# Side-chain swaps in an antibody Fv against KhpA

An aspartate ends the target sequence, placing a negative charge just beyond the last strand of the bacterial RNA-binding protein KhpA. The site addressed by this antibody Fv ran from that acidic strand across neighbouring helices to a loop rich in glycine and arginine. Every structure and binding outcome here was computed, and nothing was measured.

Target: MSDDVVEGVADELDDDEAPAPTAEDVLAYLVESLVDDPDSVEIDSVEGRRGVSLEVRVAAGDMGRVIGRRGRMANAIRTVVRAAAVKDGVATDVDFVD

Starting Fv: VH: QVQLQESGPGLVKPSETLSLTCTVSGFSVSNNFWHWVRQAPGKGLEWLGVIDLEGDPTYNTPFTSRLTISVDTSKNQFSLKLSSVTAADTAVYYCARMRMTYFAHWGQGTLVTVSS VL: EIVLTQSPDFQSVTPKEKVTITCRASQSVISDLHWYQQKPDQSPKLLIKHASTLQSGIPSRFSGSGSGTDFTLTINSLEAEDAATYYCQQGDYTLSTFGQGTKLEIK

The predicted pose of the binder on its target:
Amino acid sequence: MSDDVVEGVADELDDDEAPAPTAEDVLAYLVESLVDDPDSVEIDSVEGRRGVSLEVRVAAGDMGRVIGRRGRMANAIRTVVRAAAVKDGVATDVDFVD
Amino acid sequence: QVQLQESGPGLVKPSETLSLTCTVSGFSVSNNFWHWVRQAPGKGLEWLGVIDLEGDPTYNTPFTSRLTISVDTSKNQFSLKLSSVTAADTAVYYCARMRMTYFAHWGQGTLVTVSS
Amino acid sequence: EIVLTQSPDFQSVTPKEKVTITCRASQSVISDLHWYQQKPDQSPKLLIKHASTLQSGIPSRFSGSGSGTDFTLTINSLEAEDAATYYCQQGDYTLSTFGQGTKLEIK
């Protein structure tokens, strides 16, 4: 007899606590690796009608590091995070906010 | 809070150069992408171009031969020059700050009239 | 170049009515489609970012939906102060385009 009680239906579908957990983990890793002040990095996730909005705040001096020349870093981050979100089964938007 | 303010002559003669400056307050010009957008009287919004963190501009295709966008970090400003203007260049000119893919901050706009 | 086509160009509406404005993109923009309100002699004001995210300070009667190529801005109970021109926009750090605009007037 297995302990199926621990694996109740809610536990098998507990992605509600982190609606895009793979995408969010990848985003945090990338941003914290790029900035001078990783302790100031804040990521807010909001589940919307069509996916998950991930809003990132960094220290003011770090914004250039996450955006990059011609926006290449920001676009690369968005691309990688969208790819990670496939594992989460949701669409994502990443927004670097003040 | 971020504030943007356009300044420059309101009247420019045909064939001359339109020159505008956007002064940035509350944020460093060095850490963002800065855009120019214009709107002819009674018409829609028209994107002109952008300058990036390294001072490298990208221009909307119709303007590549006439448009120059530049940055002055010592004054916390960025600028627009549009050469060889005609009456078709009469418009309200806006500077704007883009966040990823959208414009969250706009200047008040300044009307430039091209007339003899 | 991605062309954004709005519909209608103009609409005369009665207060309290529901208003729907559409924006169609010539290529998929995923959800990177944004909506602005512009009143006479004012700068554009961001209403909706990323198709459906309401900008801080914007009344909840405004909402956005859509993805890919077809997008909708809805005003659920029009107020007199909503008389304005509305624009959709797409872009990135190196390129941006706007729809031609939709003018709303109050009857």

Binder residues carry H: or L: for the heavy or light chain, and target residues have no prefix. Numbering is sequential along each chain.

In the starting model, CDR-H3 lay against D95 through D98, with H:M100 also reaching A74 and R78. CDR-H2 met R69 and R70, while H:F33 and L:Y93 packed around I67 and G71. L:D32 formed salt bridges with R78 and R82.

## 1. H:P57L

H:P57L was predicted to be harmless but no improvement, so the starting design remained the incumbent. Proline and leucine both only grazed R70, suggesting that this CDR-H2 side chain contributed little. A hydrogen bond from L:S31 to D93 disappeared without evident cost.

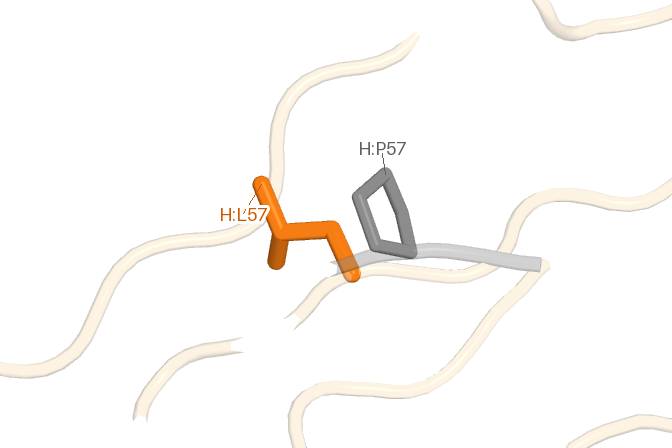
H:P57L with no target residue near enough to draw; close-ups show the old side chain gray, the new one orange and target residues blue. Throughout, dashed lines are the polar contacts of just the one model drawn; only those that persist from model to model count as bonds in the text.

## 2. H:N31I

The H:N31I swap was predicted to be harmful. The CDR-H1 asparagine had brushed A60 and M63, whereas isoleucine could not be placed reliably. A branched, nonpolar side chain may fit poorly here, though such light contacts explain little.

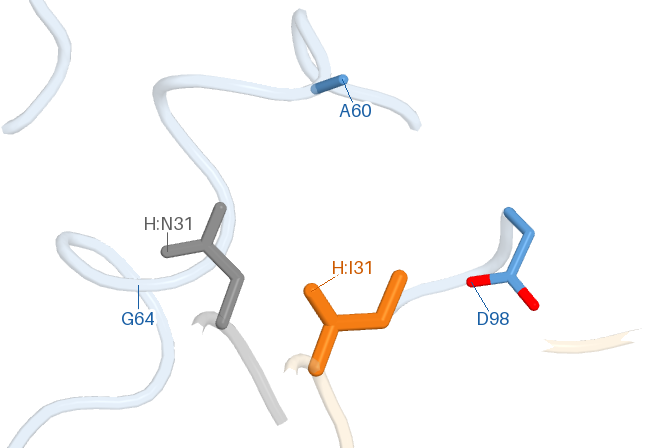
H:N31I beside target A60, G64 and D98.

## 3. H:L53Y + H:R99Y

Together, H:L53Y + H:R99Y were predicted to be helpful, and the variant became the incumbent. In CDR-H2, H:Y53 lay against G64 and G68, where leucine had met G64 and I67. Glycines leave backbone exposed, which can suit a flat ring.

In CDR-H3, H:Y99 kept the packing against V97 but gave up arginine's salt bridge to D98 and hydrogen bond to the F96 backbone. L:H50 gained a hydrogen bond to D95. This comparison could not divide the credit between the swaps.

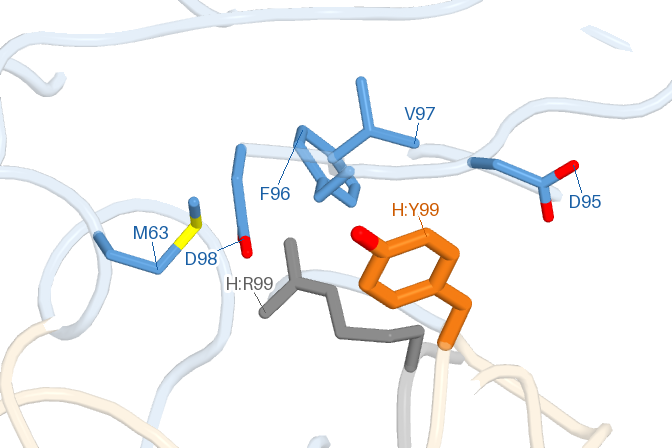
H:R99Y with target M63 and D95 through D98.

## 4. L:T94Q

L:T94Q came out as harmful in the prediction. This CDR-L3 position traded packing against R70 for a hydrogen bond to N75. Elsewhere, H:D52 gained contact with R70 and L:D92 with N75, but L:K49 lost its salt bridge to E55. The losses apparently outweighed the gains.

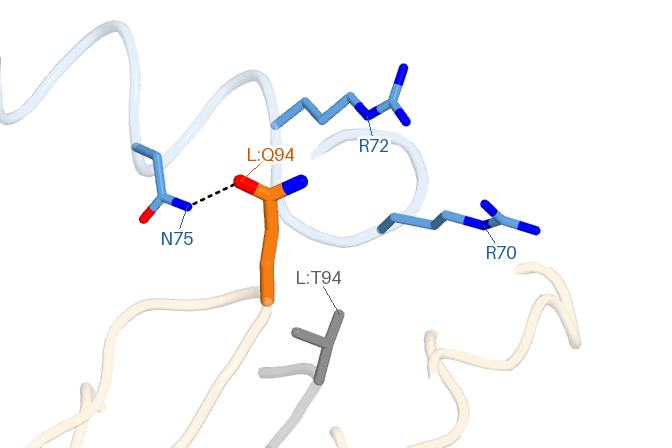
L:T94Q among target R70, R72 and N75.

## 5. H:Y53D + H:Y102R

The pair H:Y53D + H:Y102R was predicted to be very harmful. It removed one ring from G64 and G68 and another, in CDR-H3, that had packed against and hydrogen-bonded to D95. Neither replacement had a dependable pose, despite opposite charges nearby, and either could have been responsible.

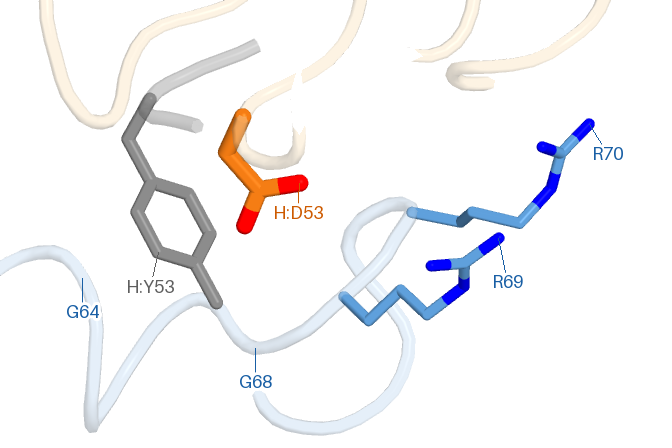
H:Y53D near target G64, G68, R69 and R70.

## 6. H:Y53F

Predicted to be harmless, H:Y53F left the incumbent in place. Phenylalanine covered G64 and G68 as tyrosine had, suggesting that the ring mattered more than its hydroxyl.

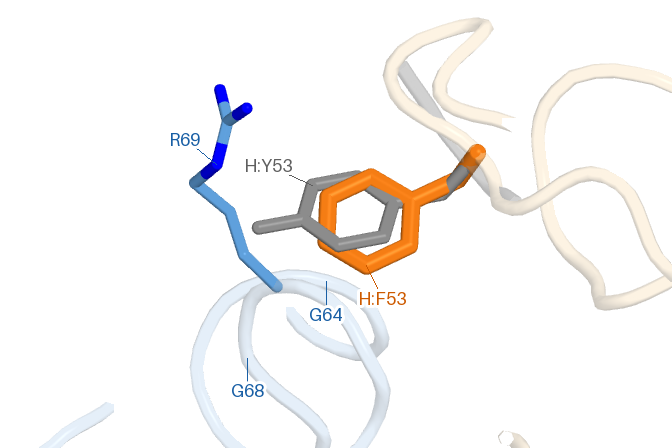
H:Y53F with target G64, G68 and R69.

## 7. L:S52W

L:S52W was predicted to be neutral and was not kept. Tryptophan preserved this CDR-L2 serine's contact with R50 and also reached A91, but the extra packing brought no clear benefit.

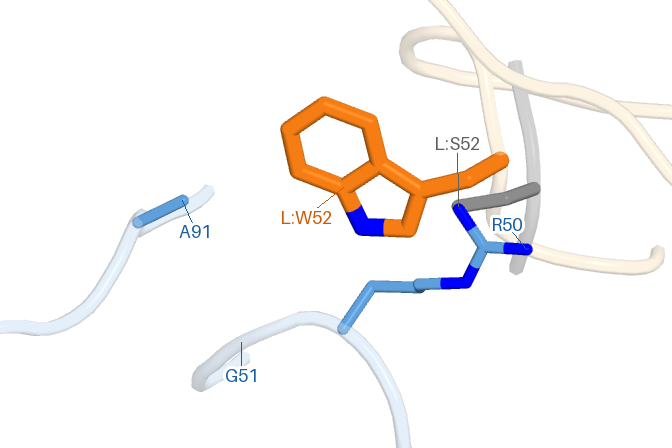
L:S52W beside target R50, G51 and A91.

## 8. H:Y102P + L:D32N

Combining H:Y102P + L:D32N was predicted to be severely harmful. Proline removed the ring and hydrogen bond at D95, while asparagine removed the CDR-L1 charge that had paired with R78 and R82. Any relief of repulsion between L:D32 and D93 was apparently insufficient. Both new residues were placed uncertainly, and their effects could not be separated.

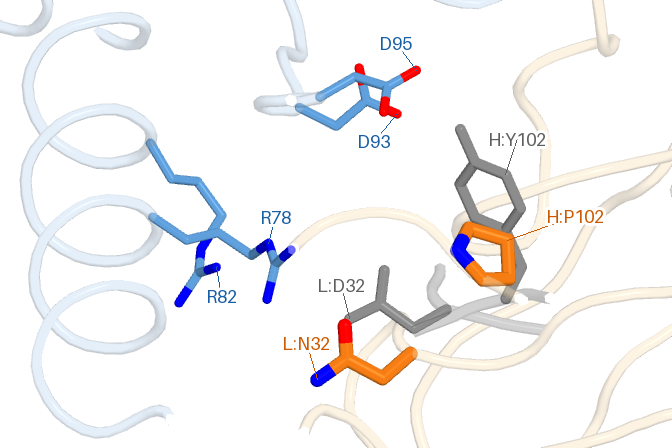
H:Y102P + L:D32N with target R78, R82, D93 and D95.

## 9. H:F27E

The prediction marked H:F27E as harmful. The CDR-H1 phenylalanine had only skimmed D98 in the incumbent, and glutamate found no reliable position. Repulsion from that acidic residue was one plausible cause, and loss of the ring's support for the loop was another.

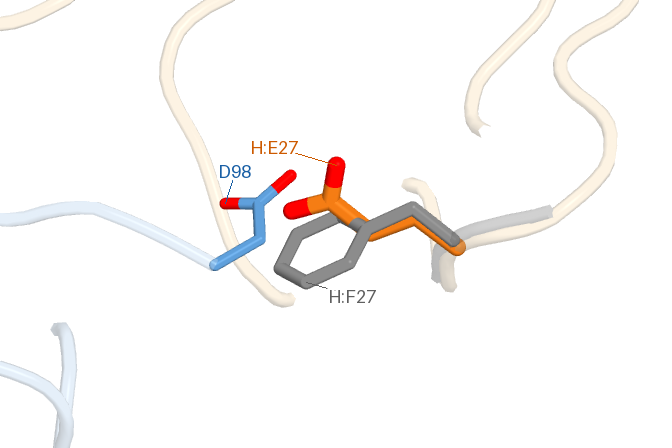
H:F27E, laid onto the earlier design's pose, near target D98.

## 10. H:Y102N

On its own, H:Y102N was predicted to be very harmful. Tyrosine's packing and hydrogen bond at D95 gave way to a poorly defined pose. Changing this position alone was enough for a large setback, perhaps because a small amide could not fill the ring's space.

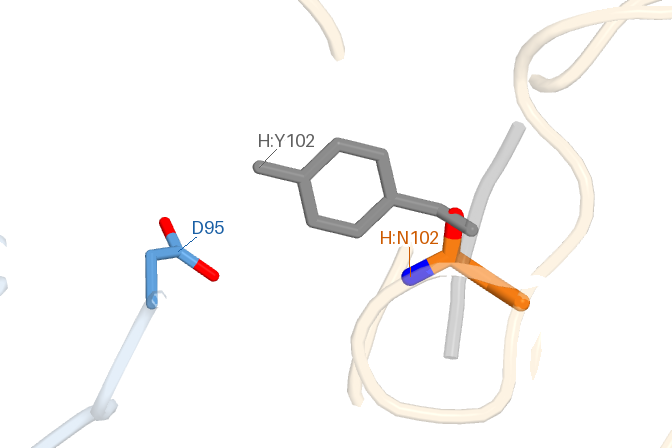
H:Y102N next to target D95.

## 11. L:L54M

L:L54M was predicted to be helpful and was carried forward. Neither leucine nor methionine at this CDR-L2 position touched the target consistently, so the contacts did not explain the gain.

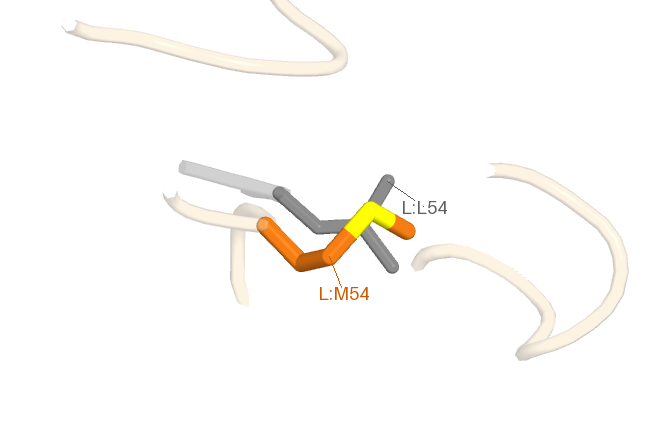
L:L54M, with no target residue close enough to show.

## 12. H:F33H

The H:F33H swap was predicted to be very helpful, giving a new incumbent. Phenylalanine in CDR-H1 had rested against I67 and R70. Histidine kept the I67 contact and hydrogen-bonded to the G68 backbone, so a smaller ring with polar nitrogens probably suited this loop better.

Elsewhere, H:N31 gained a backbone-to-backbone hydrogen bond with G64, H:Y53 reached R65, and H:V2 met D98, suggesting that the heavy chain had settled more closely.

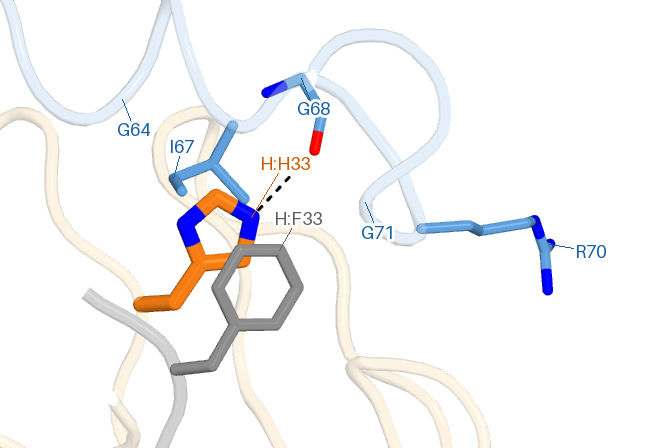
H:F33H among target G64, I67, G68, R70 and G71.

## 13. H:H105N

H:H105N was predicted to be strongly harmful. The CDR-H3 histidine had made only glancing contact with D98, and asparagine made no lasting contact. However, the H:H33 bond to G68 vanished, along with the packing of H:V2 against D98 and H:Y53 against R65. H:H105 may have supported the fit indirectly.

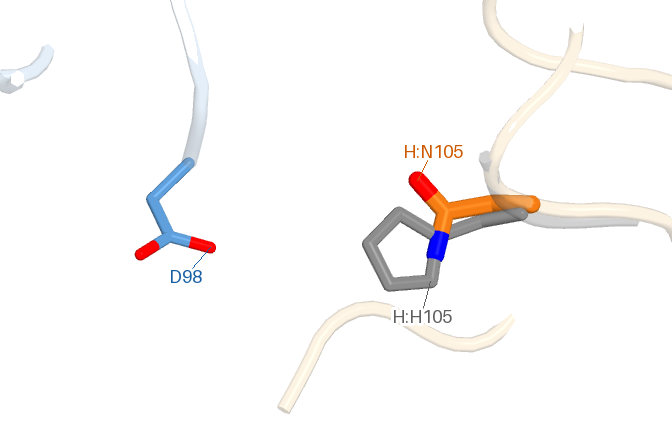
H:H105N near target D98.

## 14. H:E54Q

With H:E54Q, the predicted effect was harmless, and the incumbent stood. Glutamine still lay against R69 but lost the salt bridge. Its CDR-H2 neighbours H:D52 and H:D56 also paired with R69, which may have made this charge dispensable.

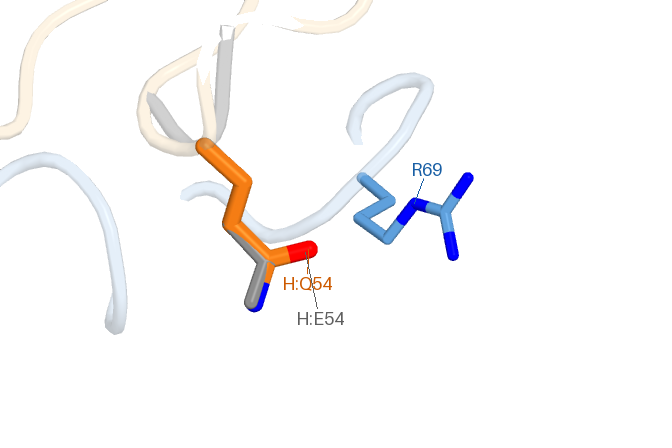
H:E54Q beside target R69.

## 15. H:Y99R

The reversion H:Y99R was predicted to be very harmful. Tyrosine by now packed against V97 and D98 and hydrogen-bonded to both the backbone and side chain of D98. Arginine lay along D95 through V97 and recovered its D98 salt bridge and F96 backbone bond, while H:Y102 gained a hydrogen bond to D95.

Lost were the H:V2 contact with D98, the L:K49 bridge to E55 and the L:H50 bond to D95. In this background tyrosine was favoured, possibly because it better accommodated those surrounding contacts.

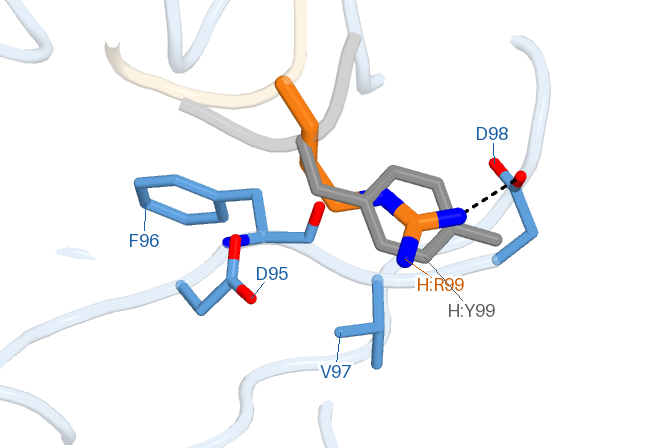
H:Y99R along target D95, F96, V97 and D98.

## 16. H:Y102W

H:Y102W was predicted to be severely harmful. The incumbent's tyrosine only packed against D95, and tryptophan added a hydrogen bond to that packing. Yet H:H33 lost its bond to G68, H:Y53 left R65, and H:V2 left D98. The larger ring may have shifted the heavy chain.

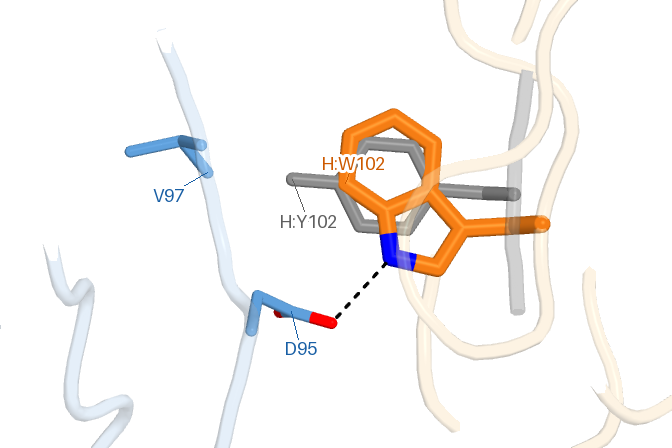
H:Y102W with target D95 and V97.

## 17. L:I30D

L:I30D registered as harmless in the prediction and was not adopted. The CDR-L1 isoleucine had lightly touched R82, and aspartate formed no steady contact despite its complementary charge.

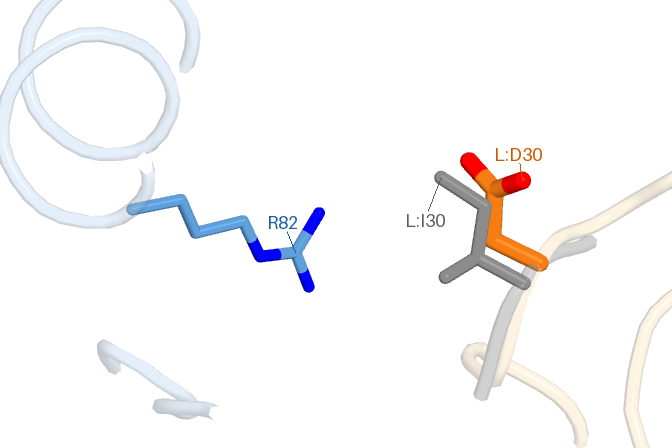
L:I30D near target R82.

## 18. L:S31R

The L:S31R variant was predicted to be neutral, leaving the incumbent unchanged. A salt bridge to D93 replaced serine's hydrogen bond. Nearby target arginines or the cost of shedding water may have offset the attraction.

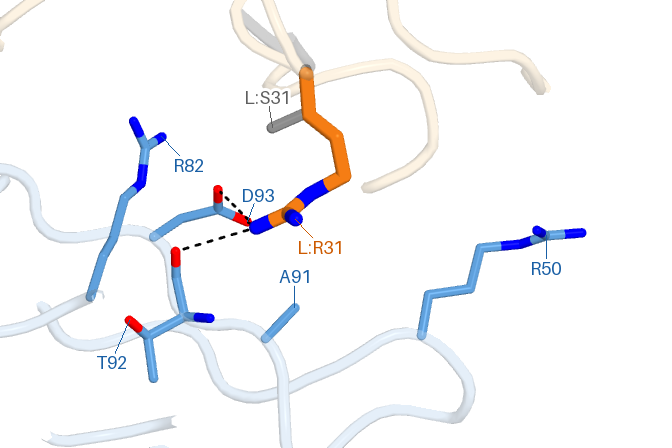
L:S31R among target R50, R82, A91, T92 and D93.

## The resulting design

The best design carried H:F33H + H:L53Y + H:R99Y + L:L54M. It was predicted to be far better than the start, with a confidently modelled interface.

Final Fv: VH: QVQLQESGPGLVKPSETLSLTCTVSGFSVSNNHWHWVRQAPGKGLEWLGVIDYEGDPTYNTPFTSRLTISVDTSKNQFSLKLSSVTAADTAVYYCARMYMTYFAHWGQGTLVTVSS VL: EIVLTQSPDFQSVTPKEKVTITCRASQSVISDLHWYQQKPDQSPKLLIKHASTMQSGIPSRFSGSGSGTDFTLTINSLEAEDAATYYCQQGDYTLSTFGQGTKLEIK

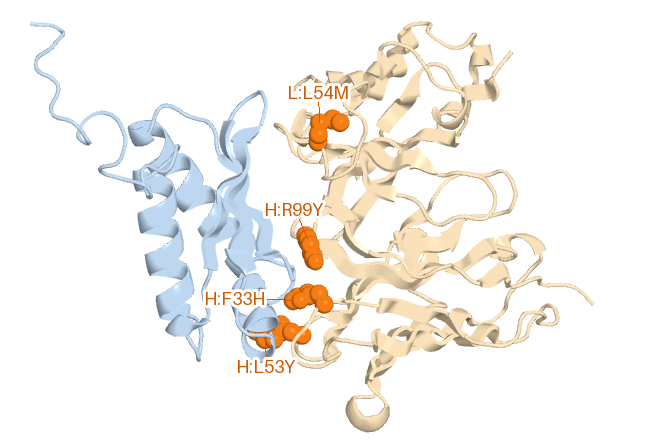
The final complex, with the target pale blue, the binder pale orange and side chains that differ from the start as orange spheres.

At the glycine-rich surface of KhpA, the predictions favoured compact, polar H:H33 against I67 and the G68 backbone, with tyrosine or phenylalanine serving about equally at H:53. Along the acidic strand they favoured tyrosines at H:99 and H:102, and every variant replacing the latter fared far worse. H:H105 was worth preserving despite its minimal contact.

Charge pairs surrounded these rings: CDR-H2 acids with R69, L:D32 with R78 and R82, L:K49 with E55 and D95, and H:R97 with D98. Among these, only the charge of H:E54 was tested alone, and it was dispensable. H:M100 and L:Y93 supplied packing but were never varied.

The predictions argued against glutamate at H:27, isoleucine at H:31, glutamine at L:94 and arginine at H:99. They favoured side chains that preserved the fit across the whole site over those that added a local bond while disturbing contacts elsewhere.